# Designing a minibinder against the core-binding domain of XerD

The target is the core-binding domain of the tyrosine recombinase XerD from Chlamydia trachomatis serovar D. XerD is a site-specific recombinase that helps separate bacterial chromosomes after replication.

Target sequence: LFHKRLIEQFTIFLSVDRGISPLSVQAYCQDVLLFLQRASIEATDRINQESVFLFVEKCHKAKESETTLARRLIALKVFFHFLK

The site is a mostly helical surface. It offers a hydrophobic patch made of Val52, Phe53, Leu69, Leu73, Leu76 and Phe80, alongside polar residues such as Gln49, Glu50 and Glu57.

We begin with a helical minibinder of 93 residues: SRLEKARRRLRRLEREDPDEDGEFFLLVYVYPFRVRVRLAAAAGDPAAREALRRLERLWREMRRAARRGDARGLHRSAIEALRVVIEYYERQA

Predicted structure:
């Protein structure tokens, strides 16, 4: 429920405030959802710089490519900007 | 080339002011090179093993700085990490 509500808010931000295409919005939201899941984020106050390092470690352990992780980190940069 | 990319990233970091958004740039700039050096070290390249020891120390320092909210420390360690990467690739050239 926490993840769903937060992702809905981010979707609106990307679509309405930033005018991002539907395909890009879907990709960004998938990356953020994966972040919330892999870093075990259950509340907004757990979204911090350390959680990003944990996410990177988890992605590496899942053997994701450099390109995939770079794309996911770009999505997280946009997401952290949204949270400000 | 990877060396040119690493040099370009270092110059950008040296111009940027550290802040919360800079932390994500630091991760994107450093992590792919760390992975490539780790793979070369696993393949037996002695220079890559040395570079990897330095990069792993710096990665731990970056993580500690992030936990403390120390943006300047994180920025400084990321710059040093890119310099290690550049030294490694210069030896390969």
């Amino acid at each position: 429920l926490f993840h769903k509500r937060l992702i809905e808010q981010f979707t609106i931000f990307l679509s309405v405030d930033r005018g991002i295409s539907p395909l890009s919005v879907q990709a960004y939201c998938q990356d953020v959802l994966l972040f919330l899941q892999r870093a075990s984020i259950e509340a907004t106050d757990r979204i911090n710089q350390e959680s990003v390092f944990l996410f990177v470690e988890k992605c590496h352990k899942a053997k994701e490519s450099e390109t995939t992780l770079a794309r996911r980190l770009i999505a997280l940069k946009v997401f952290f900007h949204f949270l400000k | 080339s990877r060396l040119e990319k690493a040099r370009r990233r270092l110059r950008r970091l040296e111009r940027e002011d550290p802040d919360e958004d800079g932390e994500f740039f630091l991760l994107v700039y450093v992590y792919p090179f760390r992975v490539r050096v780790r793979l070369a070290a696993a393949a037996g390249d002695p220079a890559a093993r040395e570079a990897l020891r330095r990069l792993e120390r710096l990665w731990r320092e970056m993580r500690r700085a992030a936990r403390r909210g120390d943006a300047r420390g994180l920025h400084r360690s990321a710059i040093e990490a890119l310099r290690v990467v550049i030294e490694y690739y210069e030896r390969q050239a």

The binder's second helix lays Phe24, Leu27, Val28 and Tyr31 across the patch. From its third helix, Trp59, Met62, Arg63 and Ala66 gather around the target's Phe53, and Arg63 also forms a salt bridge with the target's Glu57.

All structures and changes in binding described here come from computation, and none was measured. Each mutant is compared with the parent, meaning the best design up to that point, and every change is made in the binder.

## F24A/R38E/L74F

The mutant F24A/R38E/L74F is predicted to stabilize the complex greatly, and it becomes the parent. Phe24 originally lies against the target's Val52, Leu76 and Phe80. With the small Ala24 there, the binder shifts: Ala24 sits against the target's Gln49 and Val52, making a backbone hydrogen bond with Gln49, while the binder's Phe25 moves onto Leu73 and Leu76.

Glu38 gains a hydrogen bond to the target's His60, where arginine had no lasting contact. Phe74 rests against the target's Phe53, which leucine only grazed. Removing one ring probably lets the helix settle more favorably, but the three changes arrive together and none can be credited alone.

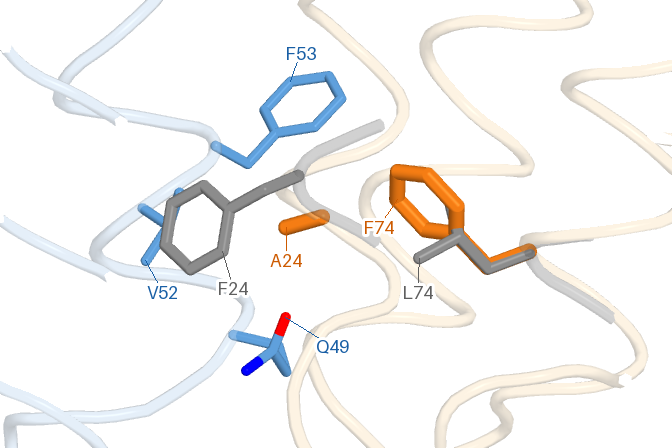
F24A and L74F near the target's Gln49, Val52 and Phe53, with the old binder laid onto the new pose; in close-ups, old side chains are gray, new ones orange and target residues blue. Dashes in these pictures mark polar contacts in a single prediction; a bond that most other predictions lack is treated as absent in the text.

## E23A

With E23A, predicted binding is essentially unchanged, and the parent stays. Alanine gives up the packing of Glu23 against the target's Gln49 but keeps the backbone hydrogen bond. The glutamate side chain therefore seems to contribute little in this parent.

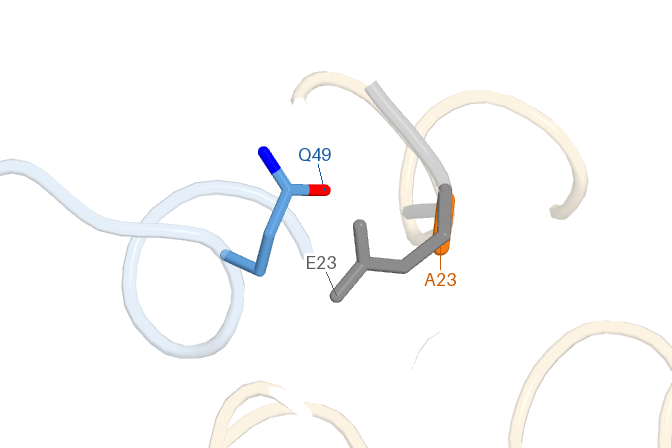
E23A beside the target's Gln49.

## R36N

R36N ranks about level with the parent and is not kept. Neither arginine nor asparagine makes a steady contact with the target from here. Elsewhere, the binder's Glu23 stops packing against Gln49, again at no evident cost.

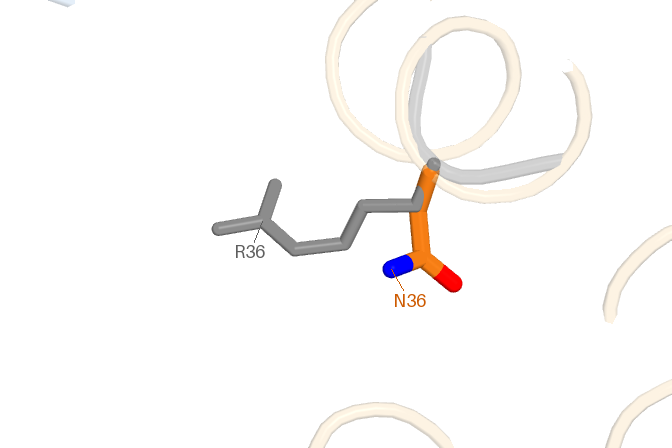
R36N, with the old binder laid onto the new pose and no target residue near enough to draw.

## P32D/M62I

P32D/M62I is predicted to destabilize the complex severely and is discarded. No reliable binding pose emerges, so we can reason only from the parent. There Pro32 lies against the target's Glu66, and an aspartate could bring like charges together. Met62 only brushes the target's Phe53, but the β-branched isoleucine may fit its helix less well. Either change could be responsible.

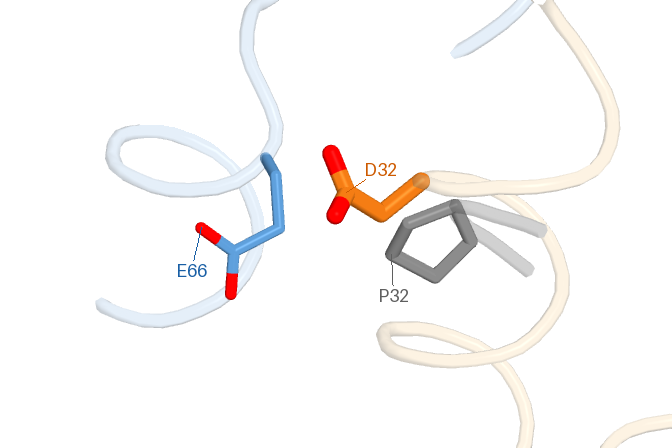
P32D next to the target's Glu66.

## E23L/E38N

Predicted binding is greatly reduced for E23L/E38N, which is set aside. Its placement on the target is uncertain. In the parent, Glu23 meets the target's Gln49 and Glu38 hydrogen-bonds to His60. Since position 23 tolerates alanine, suspicion falls on the shorter, uncharged Asn38, although a bulky leucine beside Gln49 could also be harmful.

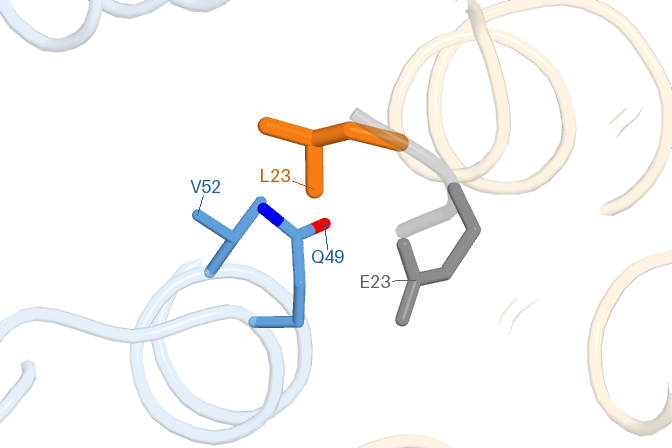
E23L near the target's Gln49 and Val52, with the mutant laid onto the parent's pose.

## A24L/R67Q

A24L/R67Q ranks far lower, and the parent is retained. The mutant has no dependable pose. Ala24 fits closely against the target's Gln49 and Val52, so leucine may hold the helix away from the surface. Glutamine at 67 also removes the charge behind the parent's salt bridge to the target's Glu50.

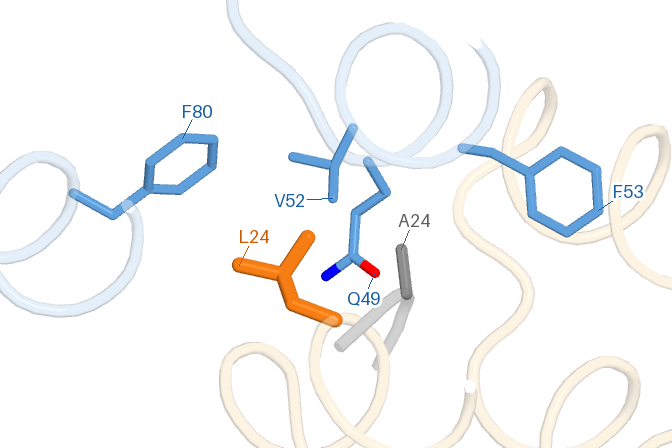
A24L among the target's Gln49, Val52, Phe53 and Phe80.

## E23K/L27F

For E23K/L27F, predicted binding is sharply reduced, and neither change is kept. The model cannot place this binder with confidence. Leu27 nestles against the target's Phe53 and Val56, where a rigid aromatic ring may be too large. Lys23 reverses the charge next to Gln49, and its share of the loss cannot be separated.

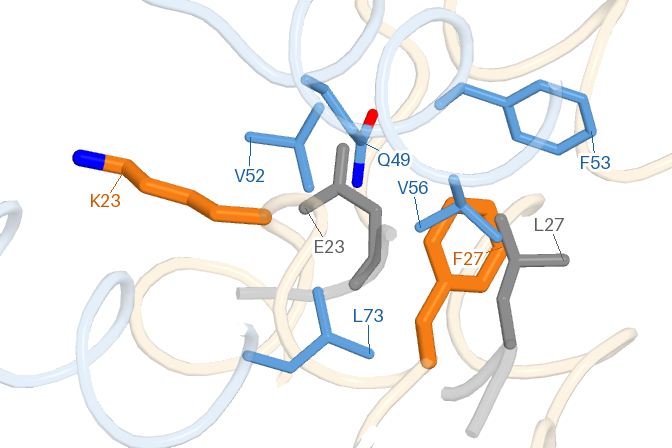
L27F and E23K with the target's Gln49, Val52, Phe53, Val56 and Leu73.

## R9N/R36Y

R9N/R36Y ranks higher and becomes the new parent. Tyr36 donates a hydrogen bond to the target's Glu66, which neither arginine nor asparagine engaged from this position. A stiff ring carrying a hydroxyl plausibly supplies the right reach and direction. Position 9 has no steady target contact before or after, so tyrosine is the likelier contributor, though it is not tested alone. Meanwhile, the binder's Val28 loses its packing against the target's Leu73.

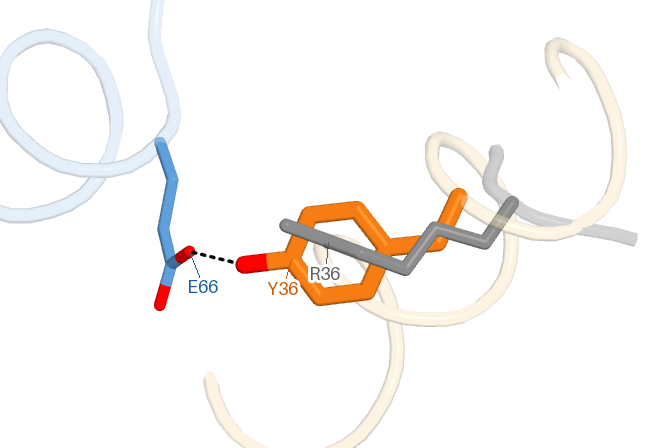
R36Y with the target's Glu66.

## E14G/F25N

The pair E14G/F25N is predicted to destabilize the complex strongly and is dropped. No convincing pose is found. In the parent, Phe25 spans the target's Val52, Leu73, Leu76, Lys77 and Phe80, a largely nonpolar surface that a small, polar asparagine would cover poorly. Glu14 has no lasting contact with the target, but glycine could loosen the binder's first helix.

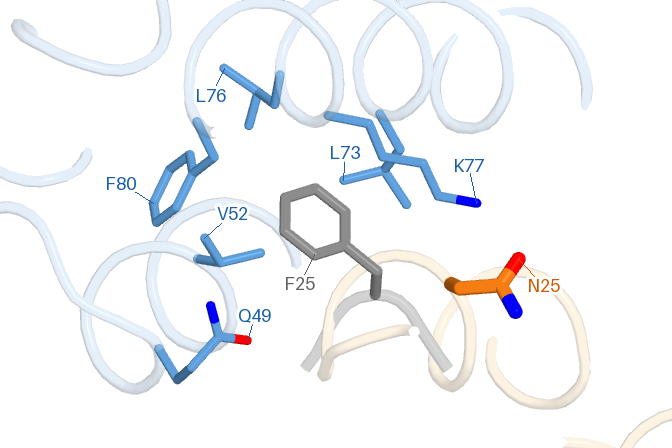
F25N facing the target's Gln49, Val52, Leu73, Leu76, Lys77 and Phe80, with the mutant laid onto the parent's pose.

## V28L

V28L improves predicted binding and is carried forward. Valine barely reaches the target's Ala70 and Leu73, whereas the longer leucine packs against both. The binder's Tyr31 and Tyr36 also settle against the target's Glu66, while a salt bridge from its Lys5 to Glu66 disappears. Because this is a single change, the gain belongs to Leu28, probably through filling a hydrophobic gap.

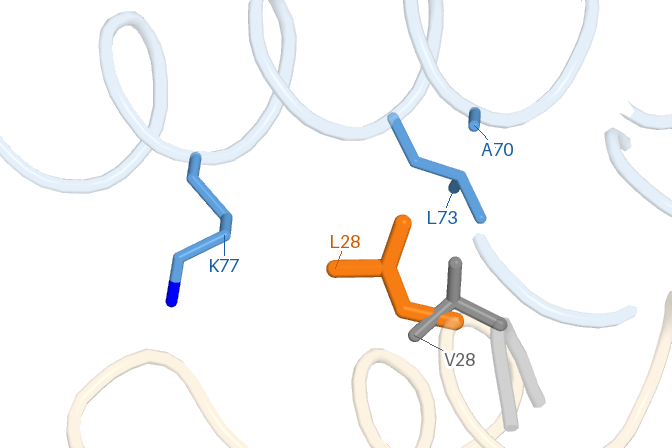
V28L near the target's Ala70, Leu73 and Lys77.

## Y36Q/V37I

Y36Q/V37I ranks far below the parent and is rejected. Gln36 keeps neither the hydrogen bond nor the packing of tyrosine with the target's Glu66. Like asparagine, it can donate hydrogen bonds yet finds no steady partner, which suggests that the ring matters. Position 37 stays off the target, although an effect on the fold is possible.

Farther away, the binder's loop residues Asp19 and Asp21 lose their salt bridges to the target's Lys77, and Asp21 now touches Lys84.

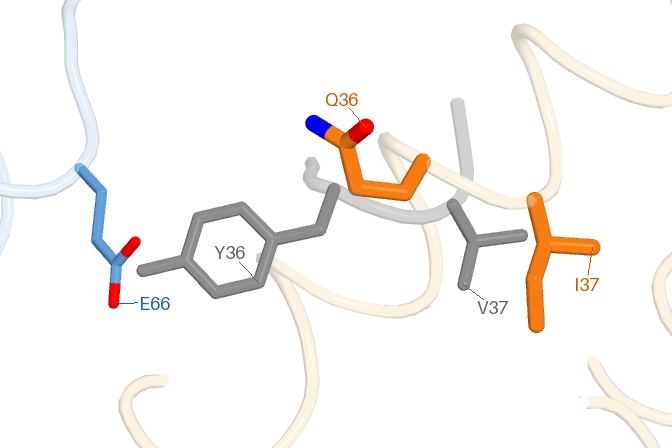
Y36Q and V37I with the target's Glu66.

## G22K/E23A/R57P

Predicted binding is much reduced with G22K/E23A/R57P, so the parent stands. Local contacts change little: position 22 still only skims the target's Gln49, Ala23 keeps the backbone hydrogen bond, and position 57 stays off the target. However, the loop again loses its salt bridges to the target's Lys77.

Proline may disrupt the binder's third helix, and replacing glycine may restrict the loop. Both are likelier causes than E23A, which was neutral in an earlier parent.

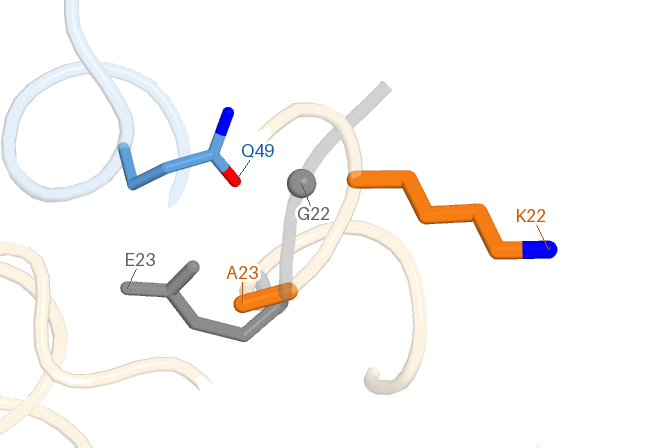
E23A and G22K beside the target's Gln49.

## K5R/A43E/V85A

K5R/A43E/V85A ranks lower and is not adopted. Arg5 forms a salt bridge with the target's Glu66, but the binder's Tyr31 and Tyr36 no longer pack against that residue. Positions 43 and 85 make no steady target contact and could act through the fold. Note that this is the reverse of the exchange seen with V28L, hinting that tyrosine packing is worth more here than an ion pair.

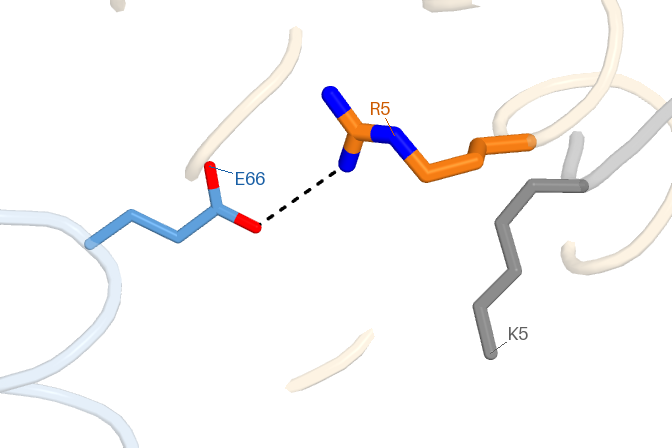
K5R with the target's Glu66.

## E23T/P32H/W59F

E23T/P32H/W59F is predicted to destabilize the complex markedly and goes no further. It yields no trustworthy pose. All three positions touch the target in the parent: Glu23 at Gln49, Pro32 at Glu66 and Trp59 at Phe53. Histidine may crowd the place of the compact proline, and phenylalanine offers less surface than tryptophan, but the effects cannot be told apart.

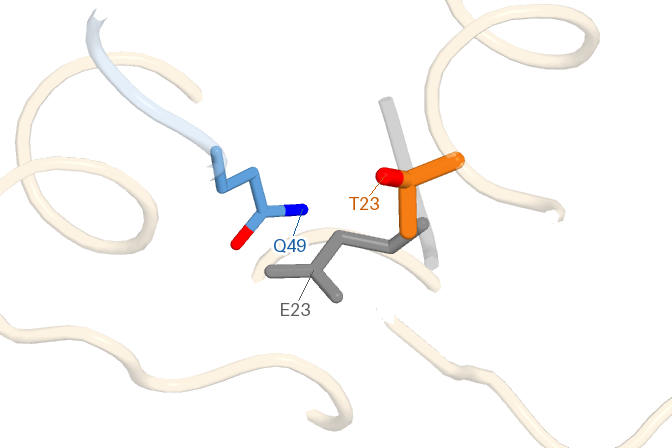
E23T next to the target's Gln49.

## E23R/F25Q/R63F

The mutant E23R/F25Q/R63F ranks much lower and is discarded. Its binding mode is unresolved. Gln25 puts a polar group where phenylalanine covered the hydrophobic patch. Phe63 cannot make the salt bridge to the target's Glu57 that Arg63 provides while lying along Phe53 and Leu54. These losses, along with the charge reversal at 23, may all contribute.

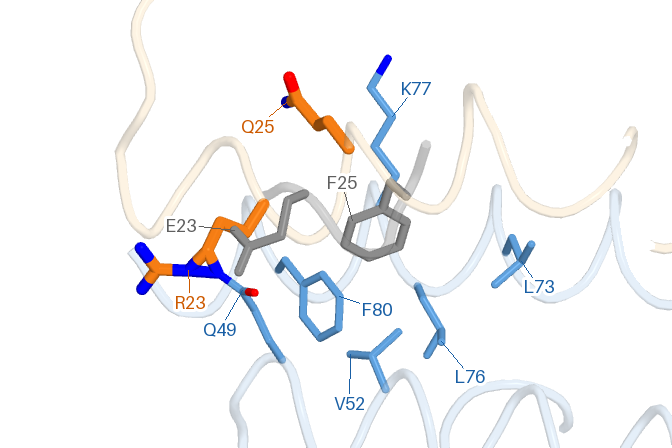
F25Q and E23R with the target's Gln49, Val52, Leu73, Leu76, Lys77 and Phe80.

## E23A/I86V

E23A/I86V reduces predicted binding, leaving the parent in place. Ala23 retains the backbone hydrogen bond to the target's Gln49, and position 86 has no steady target contact. Once more, Asp19 and Asp21 lose the target's Lys77. The earlier neutral result for E23A points toward I86V, but the parent has changed since then, and the contacts do not explain why the loop lets go.

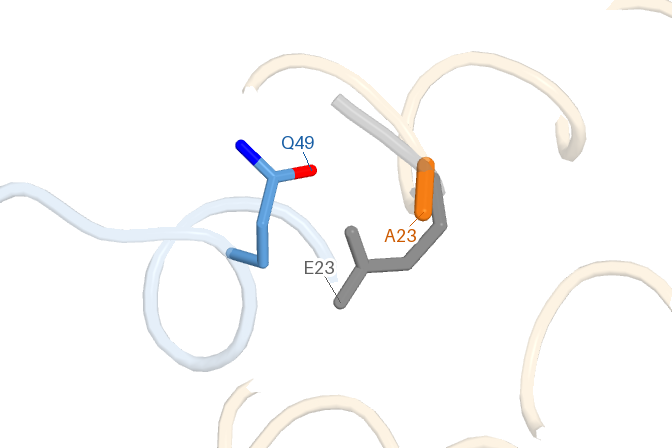
E23A with the target's Gln49.

## E20D/F25L

With E20D/F25L, predicted binding is heavily reduced, and the parent is kept. No pose can be assigned with confidence. Glu20 touches and hydrogen-bonds to the target's His81, which the shorter aspartate may not reach. Leu25 remains hydrophobic but lacks the broad face of phenylalanine. Even conservative changes can evidently be costly in combination.

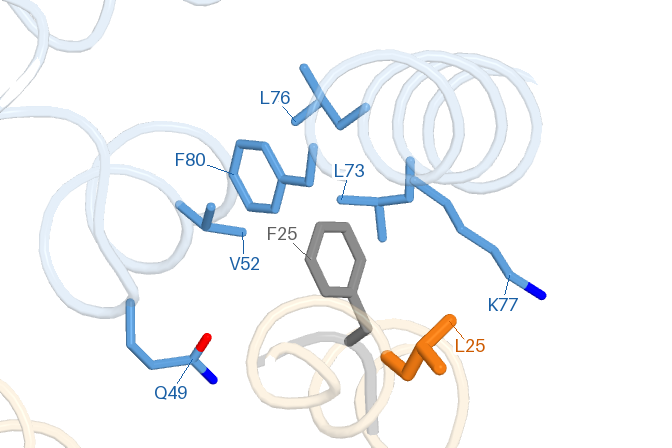
F25L facing the target's Gln49, Val52, Leu73, Leu76, Lys77 and Phe80.

## The resulting design

The best design is the V28L mutant, which carries R9N/F24A/V28L/R36Y/R38E/L74F relative to the start. It ranks far higher than the starting design, and its interface is predicted with confidence.

Final sequence: SRLEKARRNLRRLEREDPDEDGEAFLLLYVYPFRVYVELAAAAGDPAAREALRRLERLWREMRRAARRGDARGFHRSAIEALRVVIEYYERQA

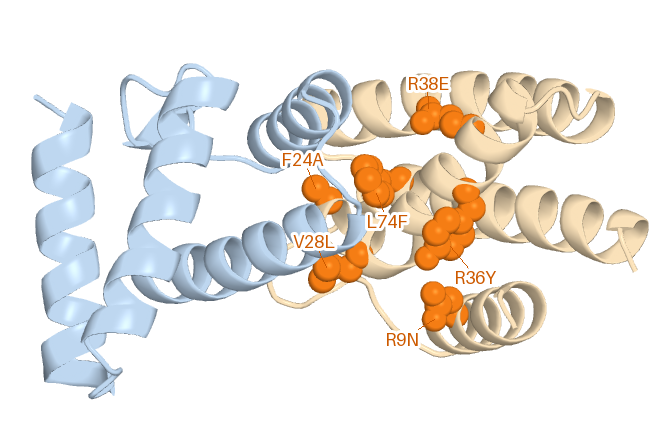
The whole final complex, with the target pale blue, the binder pale orange and side chains that differ from the start as orange spheres.

## What this target wants from a binder

The predictions favor a helix whose side chains match the hydrophobic patch in size. On the binder, this means a small Ala24 against the target's Gln49 and Val52, a broad Phe25 over Leu73, Leu76 and Phe80, Leu27 against Phe53 and Val56, and Leu28 reaching Ala70 and Leu73. The binder's Trp59, Met62, Arg63 and Phe74 surround the target's Phe53. Of these preferences, only leucine at 28 is established by a single change.

At the edges, the predictions favor Tyr31, Pro32 and Tyr36 against the target's Glu66, Glu38 paired with His60, and Arg63 paired with Glu57. The binder's acidic loop, Asp19 to Asp21, engages the target's Lys77 and His81, and every mutant seen to lose the Lys77 salt bridges ranks lower.

The changes to avoid, judging from mutants with several at once, are added bulk at 24 or 27, smaller or polar residues at 25, replacement of Pro32 or Tyr36, and new glycines or prolines within helices. Positions away from the interface also deserve care, and a new salt bridge is not by itself a sign of better predicted binding.